# Stepwise changes to a minibinder against a Panacea domain protein

## The starting design and its pose

The starting design is a helical minibinder of 69 residues. Its target is a Panacea domain-containing protein from Hyphomicrobiales, and the sequence used may represent a single domain of that protein.

Target sequence: MTIRLDTAARFLCEQSGWSISNLQLQKLLYLAQVEHAARCNGAELVGDKFQAWDYGPVIPKLYGRLKMFGAGRVEDVFRDALTLKQESDSHESLATVWSDFGDVAPGELIEVTHWDRGGWAQRYEPGIRSIPIRQTDIIEEARNRSEYADEWRSVIAA

Starting binder: MKITKKQYELAEKYVDELLKEYEKNGQNIKDLTEDQFANLLFAREEDDDYPHPYKLYLPVFKKKMKKLK

The predicted pose of the binder on its target:
Amino acid sequence: MTIRLDTAARFLCEQSGWSISNLQLQKLLYLAQVEHAARCNGAELVGDKFQAWDYGPVIPKLYGRLKMFGAGRVEDVFRDALTLKQESDSHESLATVWSDFGDVAPGELIEVTHWDRGGWAQRYEPGIRSIPIRQTDIIEEARNRSEYADEWRSVIAA
Amino acid sequence: MKITKKQYELAEKYVDELLKEYEKNGQNIKDLTEDQFANLLFAREEDDDYPHPYKLYLPVFKKKMKKLK
């Protein structure tokens, strides 16, 4: 069972004290989708589709909604979002990602999501922005993190 | 990554225009960090006419900021 996009987005913003940008939010949501697939047997965290853009994975409708904030911090446009159930798998996936990546700089989040064995790298083509990153690509990324753990550890330590 | 001279020149022009726009809004470009630059690039991504990978833009930005010091 997926959660709503605005619920996931608001949770991450709240964890940050509303200090994160559109860029950071998009990358953290993608990392949470991979984390959830890893923990929940390939399940989607959110039903919305990521696309492979020049600067990493993006959910286009969220990007458009947050465009008004430019390069600055995201403000609460999610006031009608349902509260994330604290003992749910979705909460655990999002909380883990915040713990692991919440303090990672914006440019570093781009690099982490660019991992050669990740879903973005499988789909990205310069000049074509609309290519979806499929849930099967995200499941494969989750598997690659386990199978190539030393390589992944080096990616996230950089 | 192989970068053609033309790709580099276009990247330099784009970064110059971005910095000019930032400065026009009353911001001091000397205060612009790499983190803010990444956010600025991302904010304009939908509006770009052609692809410019982050690994191309970041070194161009760093070089220009070094000249300001």

All structures and shifts in binding described here are computed, and none has been measured.

The binder's second helix supplies most of the interface. Near its start, Asp35, Ala38 and Asn39 gather around target Pro106. Further along, binder Phe42 sits among target Asn22, Leu23, Gln26, Val58 and Tyr63. At the acidic end of the helix, binder Glu45 lies along target Trp53, Asp54 and Tyr55, while binder Glu46 and Asp47 form salt bridges with target Lys67. The following loop brings Pro51 against target Pro126 and Gly127, and the third helix sets Tyr54 and Tyr57 against target Tyr55.

Each step alters the best design so far, called the incumbent, and is judged against it.

## Step 1: A43F and P51F

If A43F and P51F were made, binding would probably be compromised. Binder Phe43 keeps the alanine's contacts with target Tyr63, Gly70 and Ala71 and also reaches Lys67. In the loop, Phe51 stays on target Pro126 but exchanges Gly127 for Tyr124. Elsewhere, binder Leu40 leaves target Ala71 and binder Tyr57 leaves target Tyr55, suggesting that the added bulk displaces neighbouring parts of the interface. The starting design remains the incumbent.

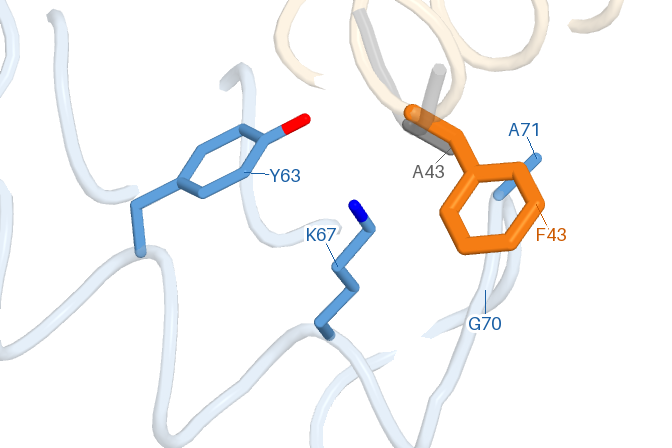
A43F beside target Tyr63, Lys67, Gly70 and Ala71, with the old side chain in gray, the new one in orange and target residues in blue. Dashes in these pictures mark polar contacts in a single prediction; a bond that most other predictions lack is treated as absent in the text.

## Step 2: D35M and N39L

By the model's reckoning, the variant with D35M and N39L is a far weaker binder than the incumbent. Both original residues rest against target Pro106, and Asn39 also hydrogen bonds to target Ser21. The variant cannot be placed reliably, so its contacts are unknown. A leucine side chain cannot make the Ser21 bond, which may contribute, but either change could be responsible. Both are discarded.

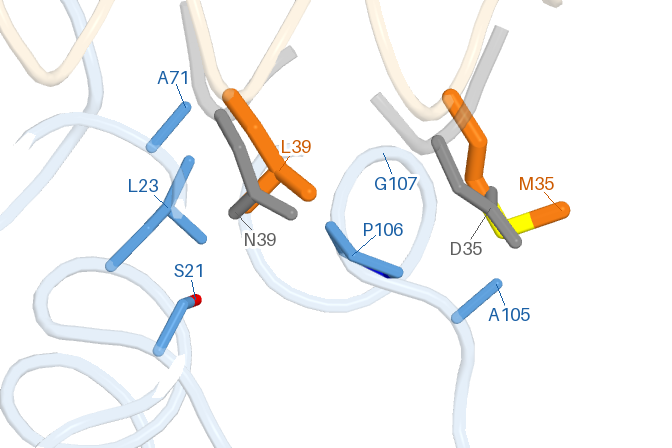
N39L and D35M, with target residues including Ser21, Ala71 and Pro106.

## Step 3: F42M

Our model estimates that F42M diminishes binding. Binder Met42 still meets target Leu23, Gln26 and Tyr63 and keeps the backbone hydrogen bond to Tyr63, but it loses the ring's contacts with target Asn22 and Val58. A slender, flexible side chain appears to fill this site less completely than a broad aromatic one. Phe42 stays.

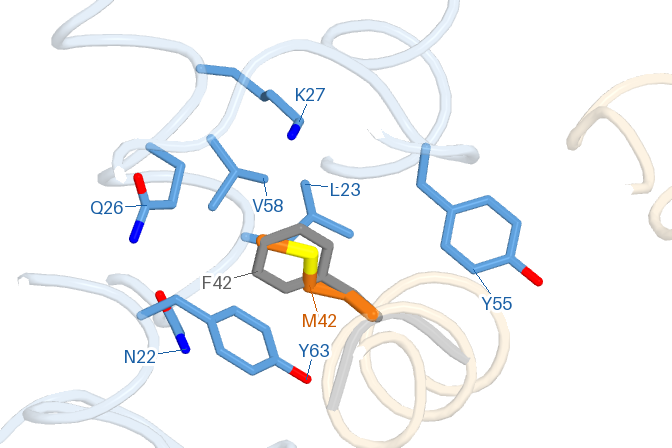
F42M among target Asn22, Leu23, Gln26, Val58 and Tyr63.

## Step 4: F42L

With F42L, binding would probably be severely compromised. No dependable pose emerges to compare with the phenylalanine's seat between target Leu23, Val58 and Tyr63. Leucine is hydrophobic, but it is shorter than phenylalanine and less adaptable than methionine. Together with step 3, this suggests that reach and shape matter here as well as hydrophobicity. The change is dropped.

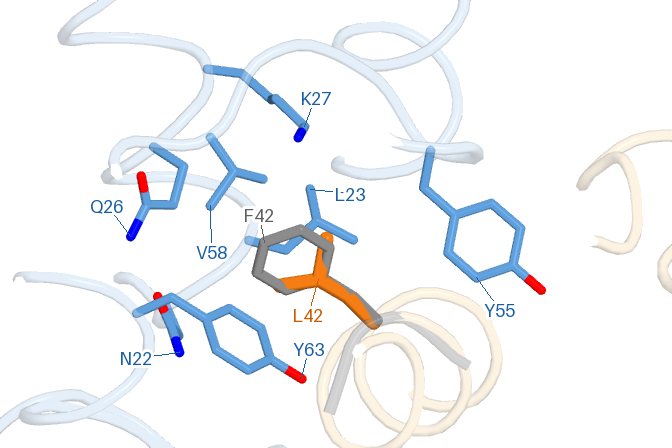
F42L with target Asn22, Leu23, Gln26, Val58 and Tyr63.

## Step 5: L41F and P51E

The model reckons the variant with L41F and P51E a much weaker binder than the incumbent. Binder Leu41 normally leans on target Tyr55, and binder Pro51 on target Pro126 and Gly127. The variant's placement is too uncertain to show what replaces these contacts. Crowding by the larger ring and an unsuitable charge in the loop are both possible, and neither change is kept.

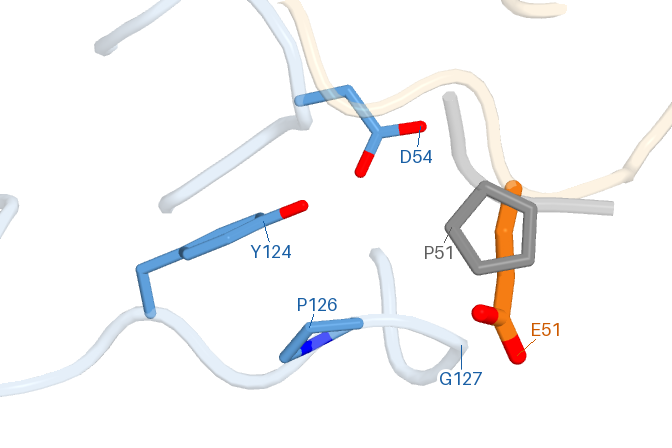
P51E near target Asp54, Tyr124, Pro126 and Gly127.

## Step 6: N39E

Our model estimates that N39E boosts binding. Binder Glu39 preserves the hydrogen bond to target Ser21 and the contact with Pro106, while trading target Ala71 for Leu23. Its extra methylene may let it lie against the leucine while still accepting the hydrogen bond.

The surroundings also adjust. Binder Asp35 gains a hydrogen bond to the backbone of target Gly107, and the backbone of binder His52 gains one to target Asp54. Binder Lys55 moves its salt bridge from target Glu111 to Asp116, while binder Leu40 and Tyr54 lose touch with target Ala71 and Gly107, respectively. The benefit may therefore be spread across the interface. This variant becomes the incumbent.

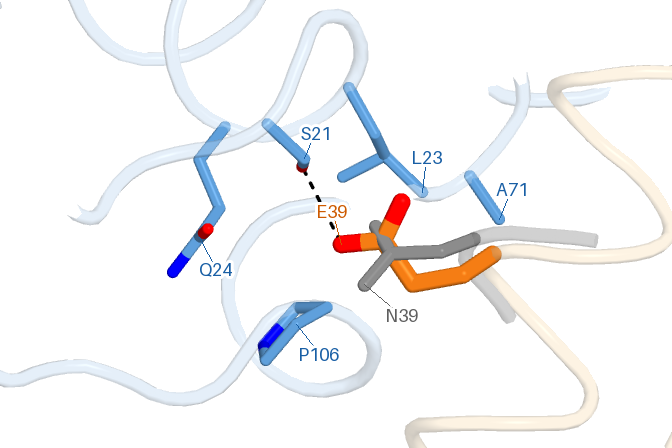
N39E with target Ser21, Leu23, Ala71 and Pro106.

## Step 7: E45V

If E45V were made, binding would probably be about the same. Binder Glu45 hydrogen bonds to the backbone of target Asp54 and Tyr55, but also holds a negative charge close to Asp54. Valine gives up those bonds, removes the like-charge pairing and nestles against target Trp53, Tyr55 and Tyr63. The losses and gains plausibly cancel, and the incumbent keeps Glu45.

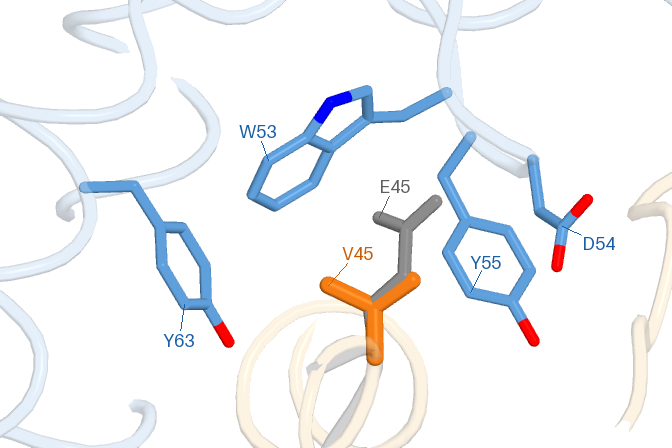
E45V beside target Trp53, Asp54, Tyr55 and Tyr63.

## Step 8: L18I

By the model's reckoning, the L18I variant is about as good a binder as the incumbent. Position 18 lies in the binder's first helix, where neither residue makes lasting contact with the target. The salt bridge from binder Lys55 to target Asp116 disappears without evident cost, hinting that it contributes little. Leu18 is retained.

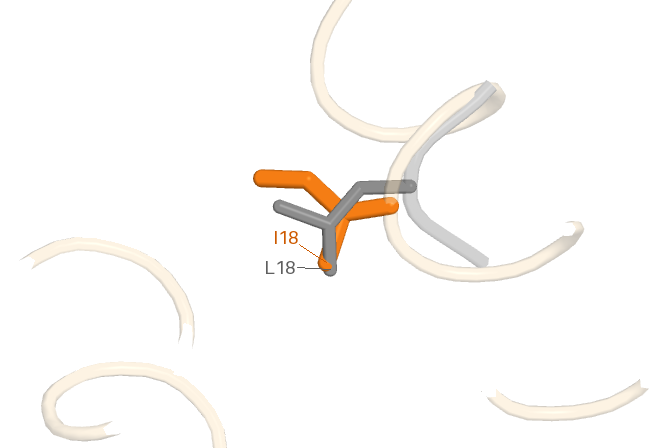
L18I, with no target residue near enough to be drawn.

## Step 9: D35I and R44E

Our model estimates that D35I and R44E together sharply diminish binding. The variant has no trustworthy pose. Isoleucine cannot reproduce the hydrogen bond from binder Asp35 to the backbone of target Gly107. Binder Arg44 only grazes target Tyr63, but reversing its charge just ahead of a run of acidic residues could unsettle the helix. These explanations cannot be separated, and both changes are discarded.

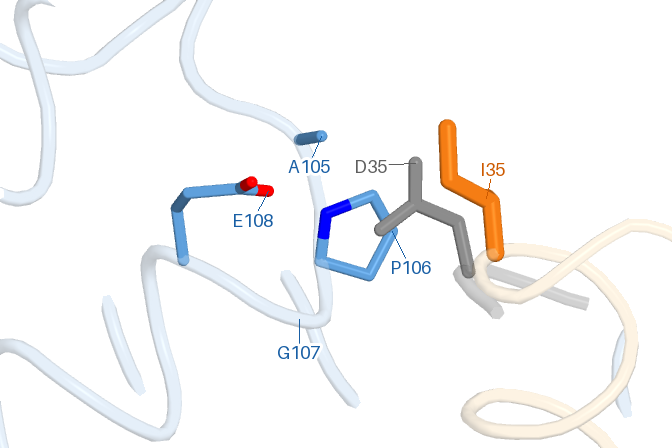
D35I beside target Ala105, Pro106, Gly107 and Glu108.

## Step 10: A38M and E45D

Making A38M and E45D would probably leave binding essentially untouched. Binder Met38 reaches target Tyr55 and Ile110, where alanine makes only marginal contact with the target. The shorter Asp45 stays against target Trp53 and Tyr55, but loses the glutamate's hydrogen bonds to the target backbone while remaining near the charge of Asp54. Binder Tyr54 gains contacts with target Asp54 and Tyr124, whereas binder Pro51 leaves target Pro126 and Gly127. The exchange appears roughly even, and the incumbent stands.

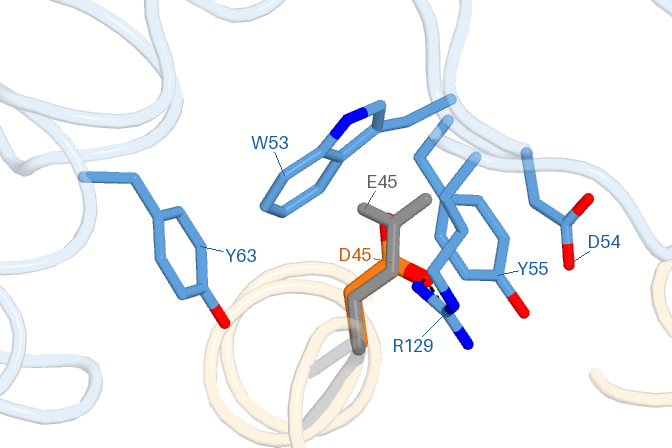
E45D with target Trp53, Asp54, Tyr55, Tyr63 and Arg129.

## Step 11: E46R, P51A, Y54N and L58V

In the model's assessment, the variant with E46R, P51A, Y54N and L58V is a weaker binder than the incumbent. Binder Arg46 forfeits the salt bridge to target Lys67 and brings a positive charge near target Arg129. Binder Asn54 hydrogen bonds to target Asp54 but abandons the tyrosine's contacts with target Tyr55, Ile110 and Glu111. Neither Ala51 nor Val58 of the binder engages the target steadily. Mismatched charge and lost packing are both plausible causes, and the whole set is dropped.

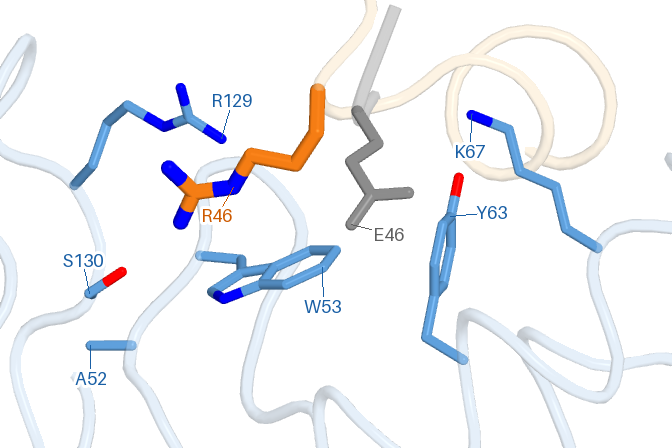
E46R among target Trp53, Tyr63, Lys67 and Arg129.

## Step 12: D35L, F42T, P51H and P53I

Our model estimates that combining D35L, F42T, P51H and P53I greatly diminishes binding. The changes remove the binder's Phe42 ring, the side chain that bonds to target Gly107, and the prolines that rest on target Pro126. No reliable arrangement is found for the complex. Steps 3 and 4 make the small, polar Thr42 a likely contributor, although its share is not isolated. None of the changes is carried forward.

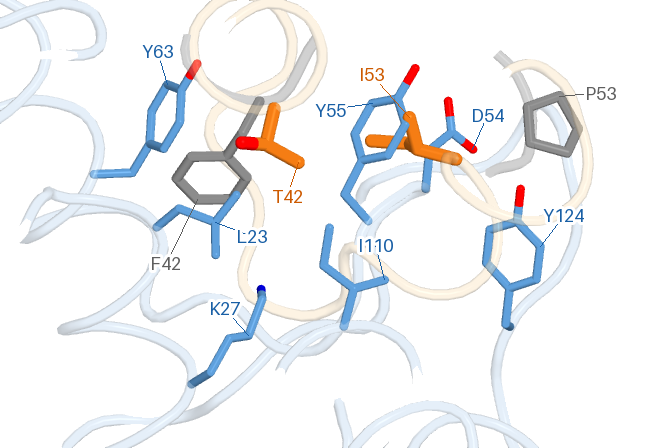
F42T and P53I laid onto the incumbent's pose, with target residues including Leu23, Tyr55, Tyr63 and Tyr124.

## Step 13: E39R and E45D

If E39R and E45D were made, binding would probably suffer badly. The pose is too uncertain for new contacts to be assigned. Since E45D is tolerated alongside A38M in step 10, suspicion falls on binder Arg39, which brings greater length and the opposite charge to the site by target Ser21 and Leu23. That inference is tentative, because Met38 may have masked a cost of Asp45. The incumbent is unchanged.

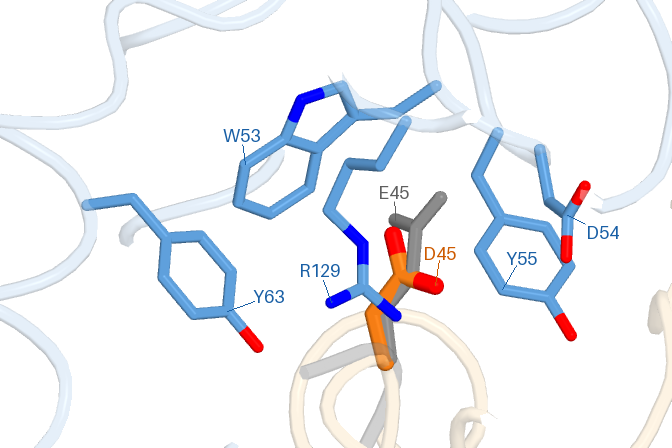
E45D near target Trp53, Asp54, Tyr55, Tyr63 and Arg129.

## Step 14: A38S and L58I

By the model's reckoning, the variant with A38S and L58I is a stronger binder than the incumbent. Binder Ser38 brushes target Leu23, Gly107 and Ile110 much as alanine does, and binder Ile58 loses a faint contact with target Glu111. Binder Glu34 also comes near the like charge of Glu111. These contacts do not explain the gain. Both changes enter the incumbent.

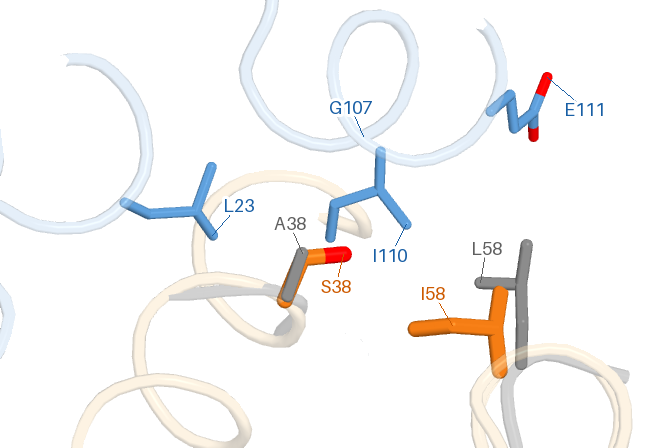
A38S and L58I with target Leu23, Gly107, Ile110 and Glu111.

## Step 15: P51G and H52L

Our model estimates that P51G and H52L together boost binding. Where proline rests against target Pro126 and Gly127, binder Gly51 forms a hydrogen bond between its own backbone and that of Gly127. Glycine has an amide hydrogen and a conformational freedom that proline lacks, which may let the loop settle differently.

Binder Leu52 loses the histidine's backbone bonds to target Asp54 and Tyr55, and binder Glu45 no longer presses against Asp54. In return, binder Asp48 hydrogen bonds to target Tyr55, binder Tyr57 meets the same tyrosine, and binder Pro53 reaches target Tyr124. The gain belongs to the pair, and both changes are kept.

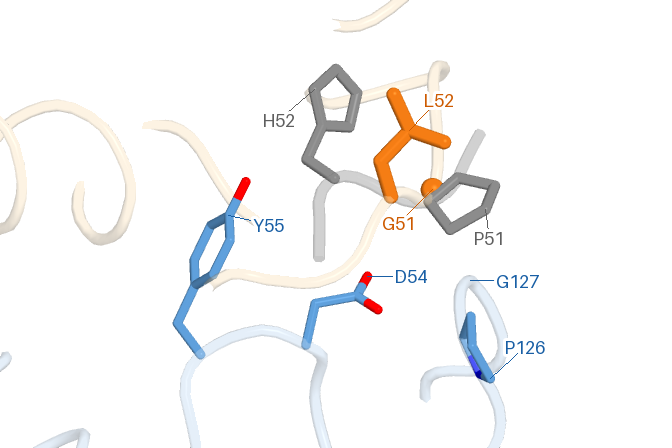
P51G and H52L beside target Asp54, Tyr55, Pro126 and Gly127.

## Step 16: L10R, D31N, E34K and Y50L

With L10R, D31N, E34K and Y50L, binding would probably be improved. Binder Glu34 has no steady partner, whereas Lys34 forms salt bridges with target Glu108 and Glu111. Binder Arg10 and Asn31, like their predecessors, make no lasting target contact, and Leu50 only skims target Asp54.

Elsewhere, binder Met1 settles against target Tyr124 and Pro126, and binder Asp49 pairs with target Arg129, while the bond from binder Asp48 to target Tyr55 is lost. Charge complementarity at position 34 is the most direct explanation, though it is not tested alone. All the changes are carried forward.

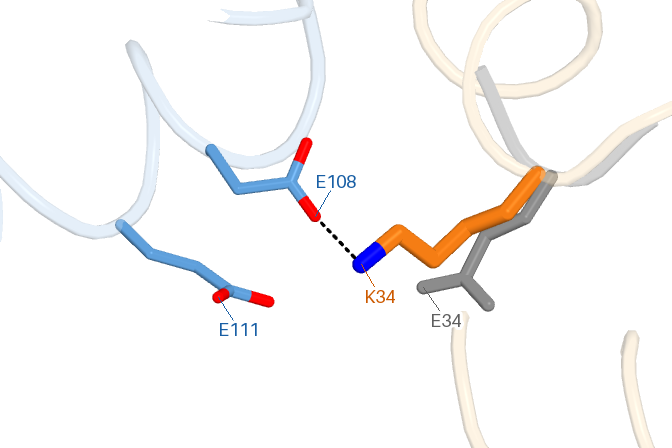
E34K with target Glu108 and Glu111.

## The final design

The best design overall is the product of step 16, carrying L10R, D31N, E34K, A38S, N39E, Y50L, P51G, H52L and L58I. It is predicted to bind far better than the starting design, and its interface is modelled with confidence.

Final binder: MKITKKQYERAEKYVDELLKEYEKNGQNIKNLTKDQFSELLFAREEDDDLGLPYKLYIPVFKKKMKKLK

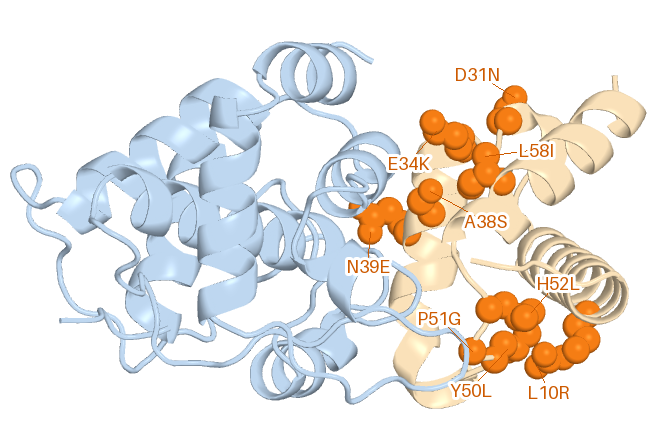
The whole final complex, with the target in pale blue, the binder in pale orange and side chains that differ from the start as orange spheres.

## What this target wants from a binder

The predictions favor a helix anchored by phenylalanine at binder position 42, seated among target Leu23, Val58 and Tyr63. They prefer glutamate to asparagine at position 39, where it bonds to target Ser21 and lies against Leu23. These preferences rest on single changes and are the best supported.

Combined changes suggest matching charge locally, with binder Lys34 facing target Glu108 and Glu111, and binder Glu46, Asp47 and Asp49 facing target Lys67 or Arg129. The favored design also keeps Asp35 by the backbone of target Gly107, and Leu41, Tyr54 and Tyr57 around target Tyr55. Its loop pairs Gly51 with Leu52 and engages the target through backbone hydrogen bonds. Binder position 45 is more permissive, accepting valine about as well as glutamate.

The predictions argue against methionine and especially leucine at position 42. With less certainty, because the changes come in groups, they also disfavor hydrophobic replacements for Asp35, leucine or arginine at 39, added aromatic bulk at 41, 43 or 51, a positive charge at 46, and loss of the binder's ring at 54.